Engineer: The target is an HTH deoR-type domain-containing protein from Leptotrichia, possibly a single domain of it: MKNLNYDFIKNLNNRESTIKAEIKKRKILEVQIQKIMEFFETNDELTRSELEKLLNIKESRARDLLRYLVKNDMLQKIGATRNIRYIKTVGKNQSQKPSEK

The starting binder is a 116-residue nanobody: QVQLVESGGGLVRTGGSLRLSCAASGSLSILNNMKWYRQAPGLQREWIATIVGEDLTVYASSVEGRFTGSRENEETVYLYLNNLEPEDTAVYYCEVRDERTGRSYWGQGTQVTVSS

The predicted pose of the binder on its target:
Amino acid sequence: MKNLNYDFIKNLNNRESTIKAEIKKRKILEVQIQKIMEFFETNDELTRSELEKLLNIKESRARDLLRYLVKNDMLQKIGATRNIRYIKTVGKNQSQKPSEK
Amino acid sequence: QVQLVESGGGLVRTGGSLRLSCAASGSLSILNNMKWYRQAPGLQREWIATIVGEDLTVYASSVEGRFTGSRENEETVYLYLNNLEPEDTAVYYCEVRDERTGRSYWGQGTQVTVSS
């Protein structure tokens, strides 16, 4: 049986506020990822500069979002330092090596 | 502690379809992404899809157009496998990461076998 008192009610409200913030963050991320996937319908590769323009975001936000997408396997980073770009992740269940570039 | 259970695997012929399920139990964050991976014998585990929220699933290029992910609720997702080919033979796993701790949880896997 739960005991409803001031501290319990206060903690419940804090949890609800935290959940609402996480839902909003998730929704923003969903929209951003959807726009990125739409970009890939007509493009094979994405650069950080193109992402900045696509989402109207600053360099640091674009860098963090790309890092998140690579960490979560949705994109793969290819190219060297001056030619870094991103592609949609391809399954590698077959024993084939990616092209060098 | 979180447990994930995959189900729905089996033996099908080329061109066939299956529906896989992943059910989470425990007190894991209900807002985590749920991901699908597969691993064929002798190969590295490969990411297939991430179910981001209610309306978005992101796919690896190798399965896009043939596989469809969906979320039933915060604890259960599906992966519909269509037009299956022998190369899709693998153990399929679901994974969820607790974004607060960074810890990942994996299921035991469900075998999918596609015969010619």

How does it sit?

Analyst: Every structure and outcome here is a computed prediction, not a measurement. Numbering is sequential along each chain, without an antibody scheme.

In the binder's CDR1, Leu31 rests on target Glu22 and Ile23, and Asn33 hydrogen-bonds to target Arg26 and Tyr68. In CDR2, Leu56 lies against target Glu30 and Ile33, and Val58 against target Met37 and Met74. The framework joins in: Tyr37 hydrogen-bonds to target Asp73, and Trp47 covers target Asp73, Met74 and Thr89. Binder Asp55, Arg71 and Arg97 sit near like charges, target Glu30, Arg26 and Lys71 respectively.

Engineer: In terms of binding, is Asp55Ser an improvement or a regression?

Analyst: A predicted improvement. Asp55 holds a negative charge beside target Glu30, whereas neutral serine makes a backbone hydrogen bond to it. Relief of that repulsion probably explains the gain. This variant becomes the working design.

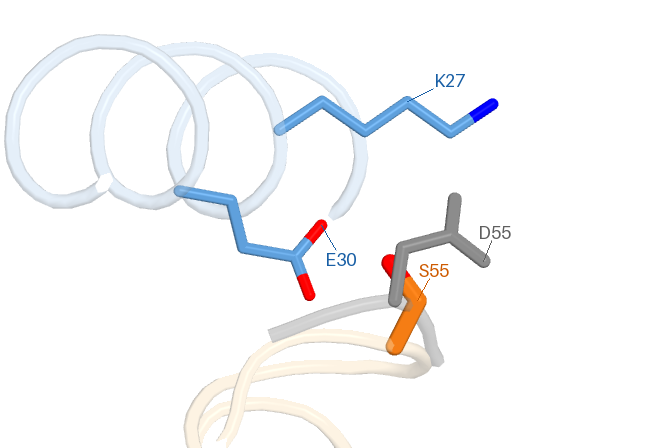
Asp55Ser near target Lys27 and Glu30, with the old side chain gray, the new one orange and target residues blue. Each close-up shows one of several predicted models, with close polar atoms joined by dashes; some don't hold up in repeat predictions, and the text doesn't count them.

Engineer: Is Ile30Pro harmful or helpful?

Analyst: Helpful, by the prediction. In CDR1, Ile30 only grazes target Ile19, Ile23 and Arg26, while proline settles against Ile23. Its compact ring also restricts the backbone, which may steady the loop. Pro30 joins the working design.

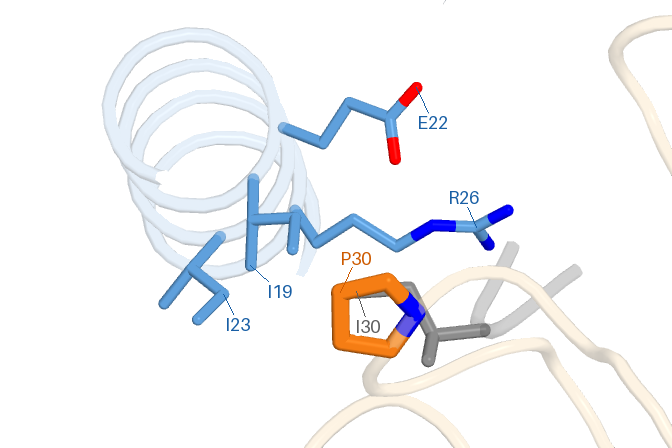
Ile30Pro with target Ile19, Glu22, Ile23 and Arg26.

Engineer: Does Pro30Leu push affinity up or down?

Analyst: Down, as modelled. Leucine makes a backbone hydrogen bond to target Arg26 but gives up the packing against Ile23. Being nonpolar seems insufficient here, and Pro30 stays.

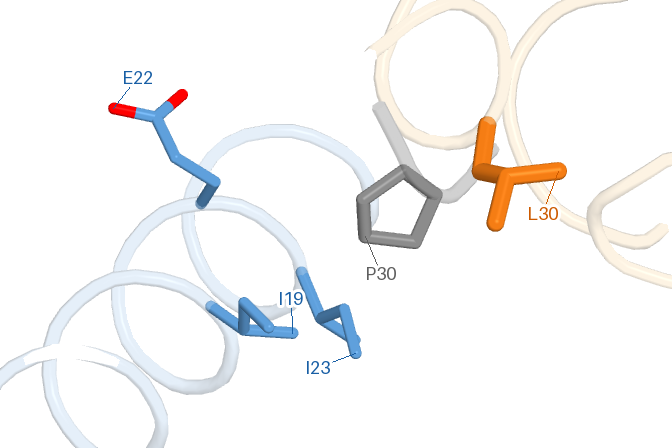
Pro30Leu with target Ile19, Glu22 and Ile23.

Engineer: For binding, is Leu56Asn an upgrade or a downgrade?

Analyst: A large predicted downgrade. Leu56 lies across target Glu30, Ile33 and Gln34. Asparagine adds a hydrogen bond to the backbone of Glu30 but loses the other two residues. This stretch of helix appears to need nonpolar cover, so leucine stays.

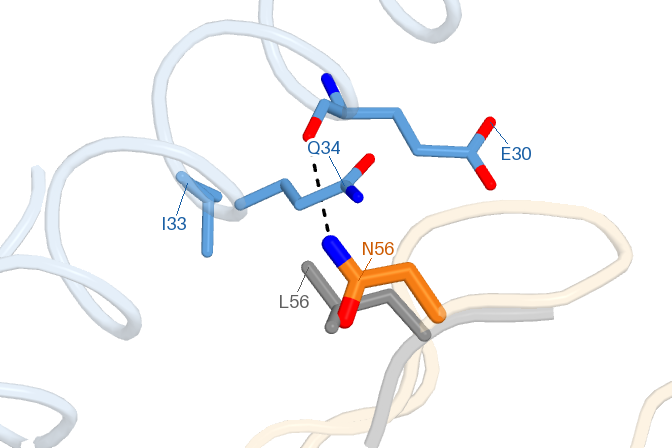
Leu56Asn with target Glu30, Ile33 and Gln34.

Engineer: How does Val52His/Val58Leu/Thr101Trp change affinity?

Analyst: It is predicted to lower it sharply, and the variant is dropped. In CDR2, His52 keeps valine's contacts and adds others, including hydrogen bonds to target Glu30 and Tyr68. Yet binder residues 54 to 56 lose their backbone bonds to Glu30, perhaps because the larger ring displaces the loop. Leu58 trades target Met37 for Ile33, and position 101 makes no lasting contact either way. No single replacement can be blamed.

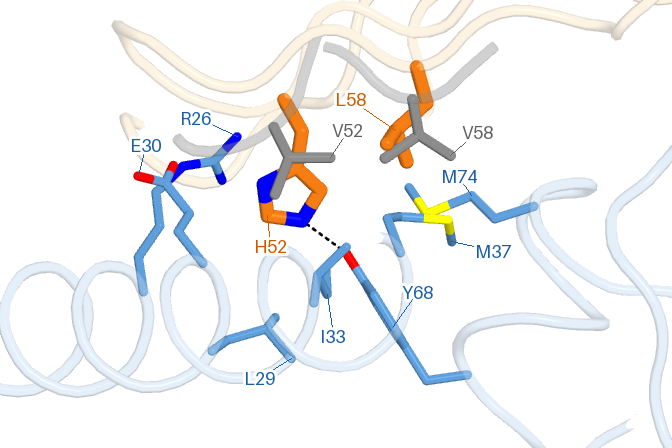
Val52His/Val58Leu with target residues including Glu30, Ile33, Met37, Tyr68 and Met74.

Engineer: Is Ser29Lys/Val58Met/Glu99Thr an improvement or a regression over the working design?

Analyst: A large computed regression, so none is kept. Beforehand, Ser29 brushes target Glu22 and Arg26, Val58 sits on target Met37 and Met74, and Glu99 forms a salt bridge with target Arg26. The variant cannot be placed reliably on the target, so contacts cannot identify the cause.

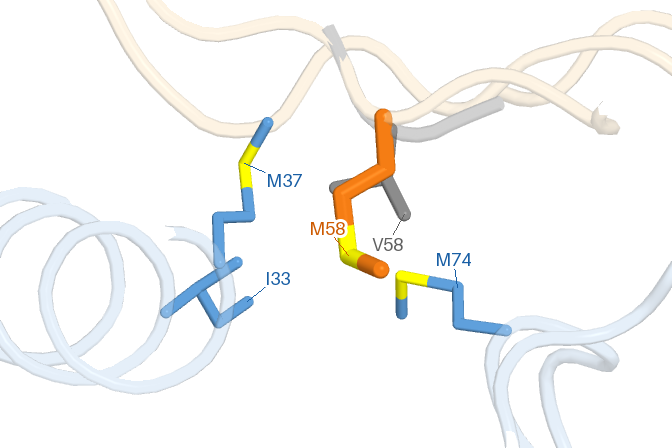
Val58Met with target Ile33, Met37 and Met74.

Engineer: Is Glu99Pro harmful or helpful?

Analyst: Harmful, the prediction suggests. In CDR3, Glu99 pairs with target Arg26 and leans on Tyr68, while proline holds neither. Losing those contacts is a plausible cause, as is constraining the loop. Glu99 stays.

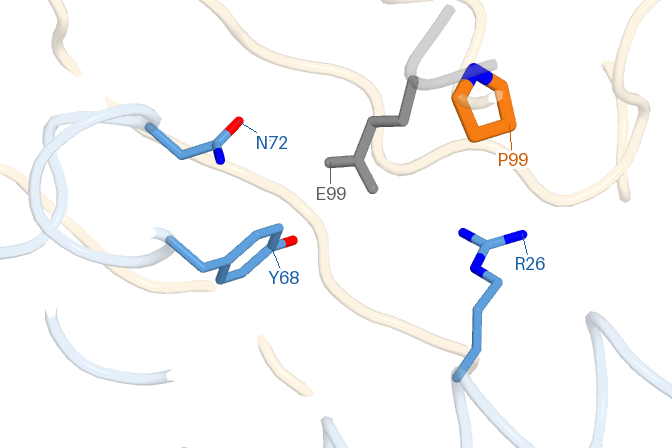
Glu99Pro with target Arg26, Tyr68 and Asn72.

Engineer: Does Asn32Trp/Leu56Gln/Glu99Asp move affinity up or down?

Analyst: Far down, in the prediction, and it is set aside. Trp32, like asparagine, only skims target Arg26. Gln56 keeps packing against target Glu30 and Ile33 but loses Gln34 and the backbone bond to Glu30. The shorter Asp99 loses the salt bridge with target Arg26. Their effects cannot be separated.

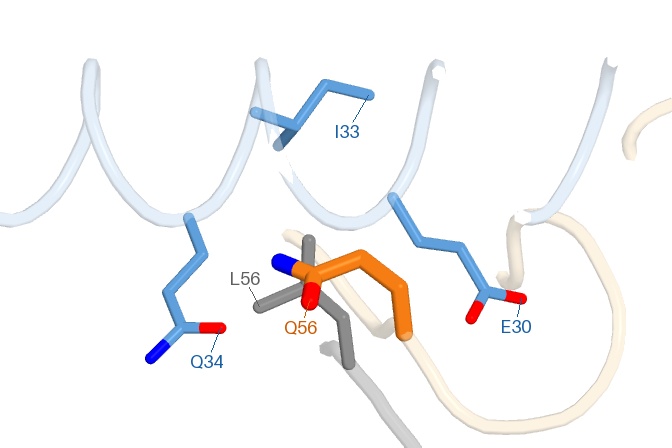
Leu56Gln with target Glu30, Ile33 and Gln34.

Engineer: Is Pro30Ser/Thr50Lys/Ser55Thr an upgrade or a downgrade?

Analyst: A steep modelled downgrade, so the working design stands. Ser30 loses proline's hold on target Ile23. Lys50 presses against target Asn72 and Met74, which threonine hardly reaches. Thr55 still hydrogen-bonds to target Glu30, though no longer through its backbone, and binder Asn33 loses its bond to target Tyr68. Together, the losses seem to outweigh the added packing.

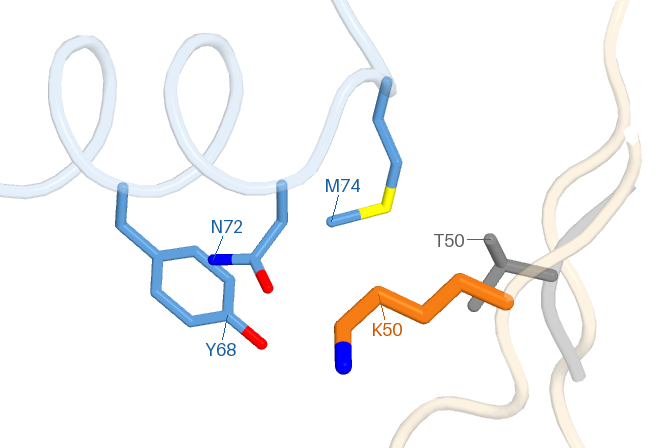
Thr50Lys with target Tyr68, Asn72 and Met74.

Engineer: How does Arg100Ser change affinity?

Analyst: Predicted affinity stays about the same. Arg100 in CDR3 only brushes target Glu22, and serine has no stable partner, so the position probably contributes little. The working design keeps arginine.

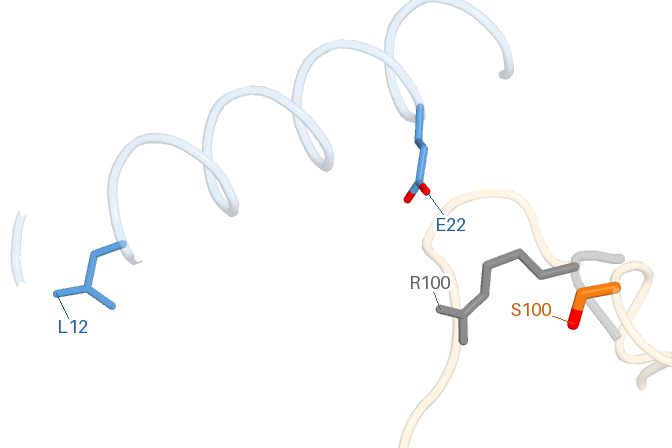
Arg100Ser with target Leu12 and Glu22.

Engineer: Is Pro30Phe an improvement or a regression?

Analyst: A predicted regression. Despite its size, phenylalanine loses the packing against target Ile23 and merely grazes Arg26. As with leucine, shape seems to matter more than nonpolar bulk, and Pro30 remains.

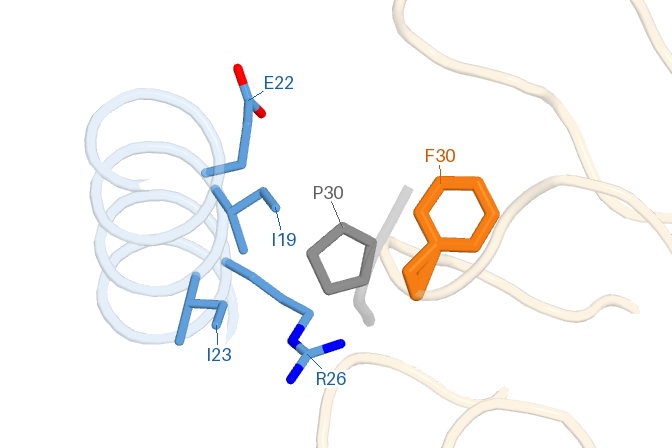
Pro30Phe with target Ile19, Glu22, Ile23 and Arg26.

Engineer: Is Leu31Glu harmful or helpful?

Analyst: Harmful, as computed. Leu31 here lies against target Arg26 and Lys27, with a backbone bond to Arg26. Glutamate might seem to suit those basic residues, but it makes no lasting contact. Leucine probably uses the nonpolar stems of their side chains, and it stays.

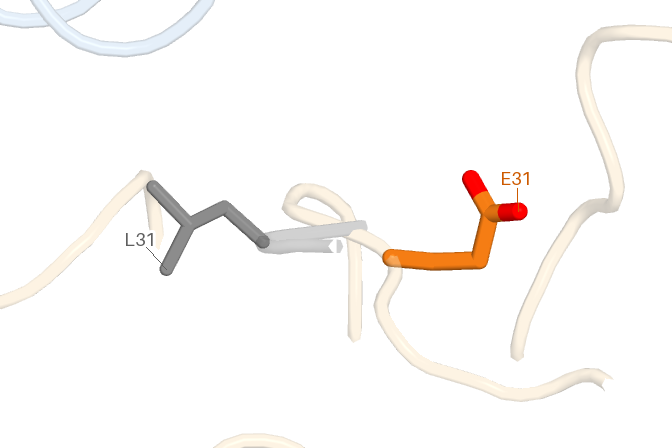
Leu31Glu, with the old binder laid onto the new pose and no target residue close enough to draw.

Engineer: Does Asn32Arg/Val58Ser push affinity up or down?

Analyst: Sharply down, by the prediction, and the variant is dropped. Asn32 scarcely meets target Arg26, while Val58 rests on target Met37 and Met74. Polar serine would plausibly suit those methionines poorly, but the variant has no trustworthy placement and neither replacement is isolated.

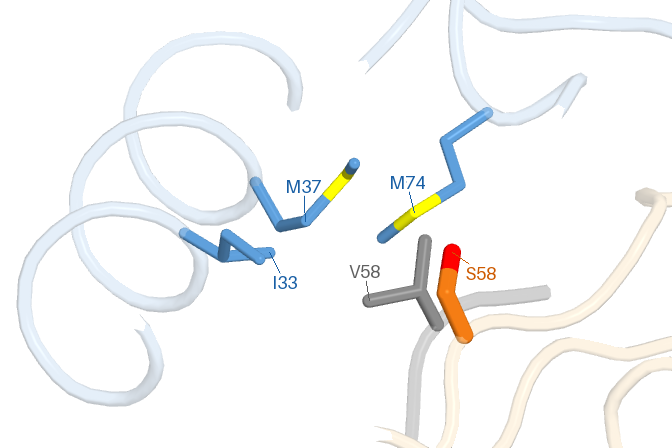
Val58Ser with target Ile33, Met37 and Met74.

Engineer: For binding to the target, is Asn33Val/Gly102Asp an upgrade or a downgrade?

Analyst: A predicted upgrade. In CDR1, Val33 exchanges asparagine's hydrogen bond to target Tyr68 for packing against Tyr68 and Asn72. In CDR3, Asp102 forms a salt bridge with target Lys71, where glycine has no steady partner. Binder Thr50 also engages target Asn72 and Met74. Either replacement could supply the gain, and both enter the working design.

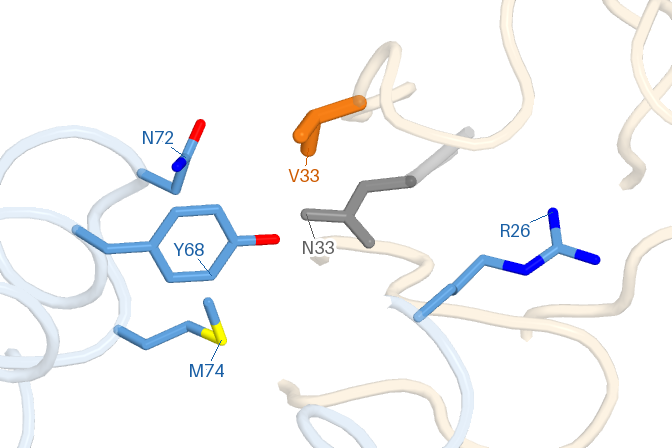
Asn33Val with target Arg26, Tyr68, Asn72 and Met74.

Engineer: How does Gly53Trp/Leu56Gln/Arg97Trp change affinity?

Analyst: It is expected to lower it greatly, and none is kept. Beforehand, Gly53 makes a backbone bond to target Glu30, Leu56 covers target Glu30, Ile33 and Gln34, and Arg97 touches target Lys71. Tryptophan might crowd CDR2, but no dependable bound arrangement emerges to show the cause.

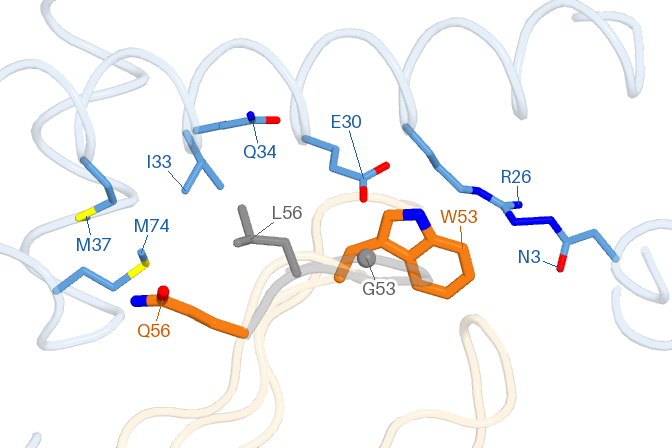
Gly53Trp/Leu56Gln with target residues including Arg26, Glu30, Ile33 and Gln34.

Engineer: Is Pro30Val/Glu54Asn an improvement or a regression?

Analyst: A modelled regression, so neither is kept. Val30 retains the backbone bond to target Arg26 but loses packing against Glu22 and Ile23. Asn54 keeps its backbone bond to target Glu30 and adds a hydrogen bond to Arg26, apparently without compensating.

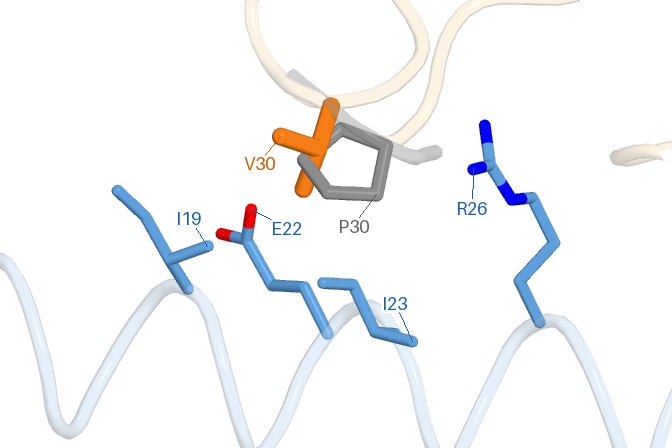
Pro30Val with target Ile19, Glu22, Ile23 and Arg26.

Engineer: Is Val33Leu/Arg97Glu/Glu99Asp harmful or helpful?

Analyst: Helpful, according to the prediction, and it becomes the working design. Leu33 keeps valine's partners, target Tyr68 and Asn72. Glu97 touches target Lys71 as arginine does, but with a complementary charge. Asp99 turns a faint contact with Lys71 into a salt bridge. Charge matching may explain the gain, though the credit is shared.

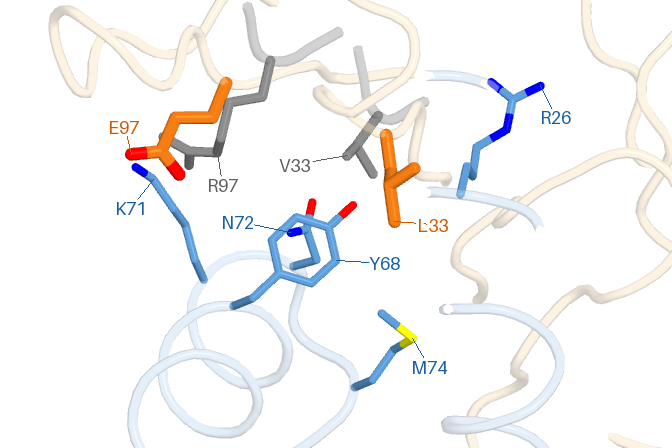
Val33Leu/Arg97Glu with target residues including Tyr68, Lys71 and Asn72.

Engineer: Does Pro30Ile/Leu33Val send affinity up or down?

Analyst: Far down, as computed, and it is dropped. Ile30 keeps target Ile23 but loses Ile19 and Glu22. Val33 loses target Asn72 and hardly reaches Tyr68. Binder Leu31 and Val52 also lose backbone bonds, suggesting that the pair loosens the wider fit.

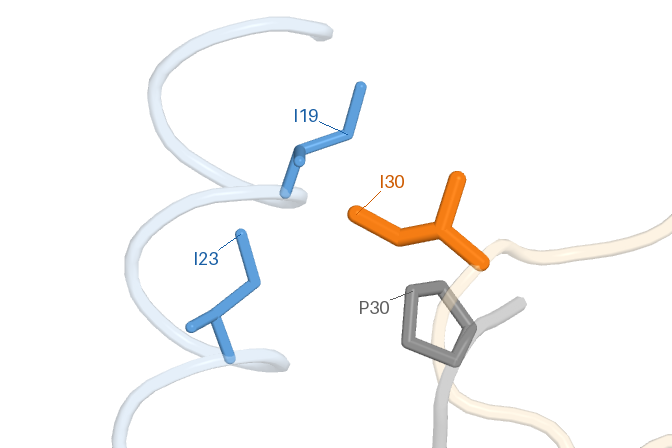
Pro30Ile with target Ile19 and Ile23, the old binder laid onto the new pose.

Engineer: Is Pro30Ile/Glu97Arg an upgrade or a downgrade?

Analyst: A predicted downgrade, so the working design stands. Ile30 loses target Ile19, Arg97 returns a positive charge beside target Lys71, and binder Lys35 loses its salt bridge with target Asp73. Either replacement may contribute.

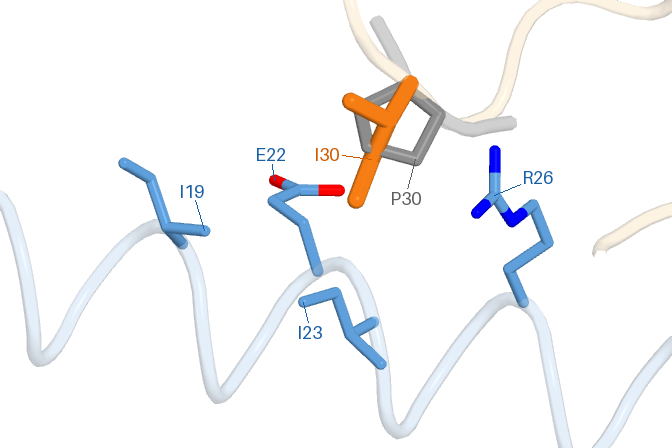
Pro30Ile with target Ile19, Glu22, Ile23 and Arg26.

Engineer: Which design is best overall?

Analyst: The one carrying Ile30Pro/Asn33Leu/Asp55Ser/Arg97Glu/Glu99Asp/Gly102Asp, with a confidently modelled interface and far better predicted binding than the start: QVQLVESGGGLVRTGGSLRLSCAASGSLSPLNLMKWYRQAPGLQREWIATIVGESLTVYASSVEGRFTGSRENEETVYLYLNNLEPEDTAVYYCEVEDDRTDRSYWGQGTQVTVSS

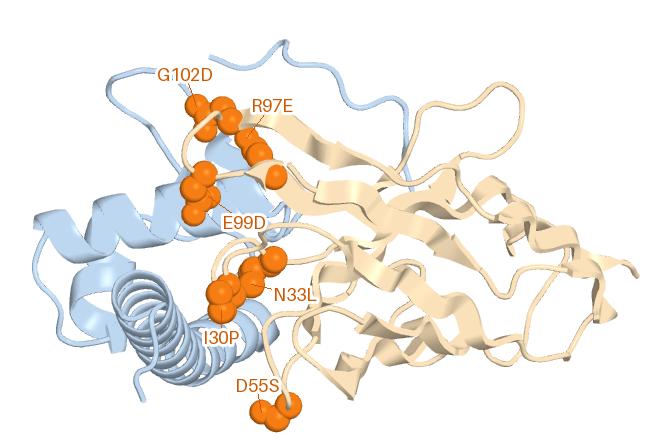
The final complex, target pale blue and binder pale orange, with side chains that differ from the start as orange spheres.

Engineer: What does this target want from a binder?

Analyst: In CDR1, the predictions favor proline at 30 against target Ile19, Glu22 and Ile23, leucine at 31 along target Lys25 and Arg26, and a nonpolar residue such as leucine at 33 against target Tyr68 and Asn72.

In CDR2, they favor a small neutral residue at 55 beside target Glu30, and Val52, Leu56 and Val58 over the nonpolar patch of target Ile33, Met37 and Met74. In CDR3, they favor acidic residues at 97, 99 and 102 around target Lys71, though these arrive only in combined replacements. Framework Tyr37 and Trp47 hold the region around target Asp73.

They argue against replacing binder Pro30, placing acids at 31 or 55, making 56 polar, or putting proline at 99. Added bulk in CDR2 also looks risky, although that evidence comes only from combined variants.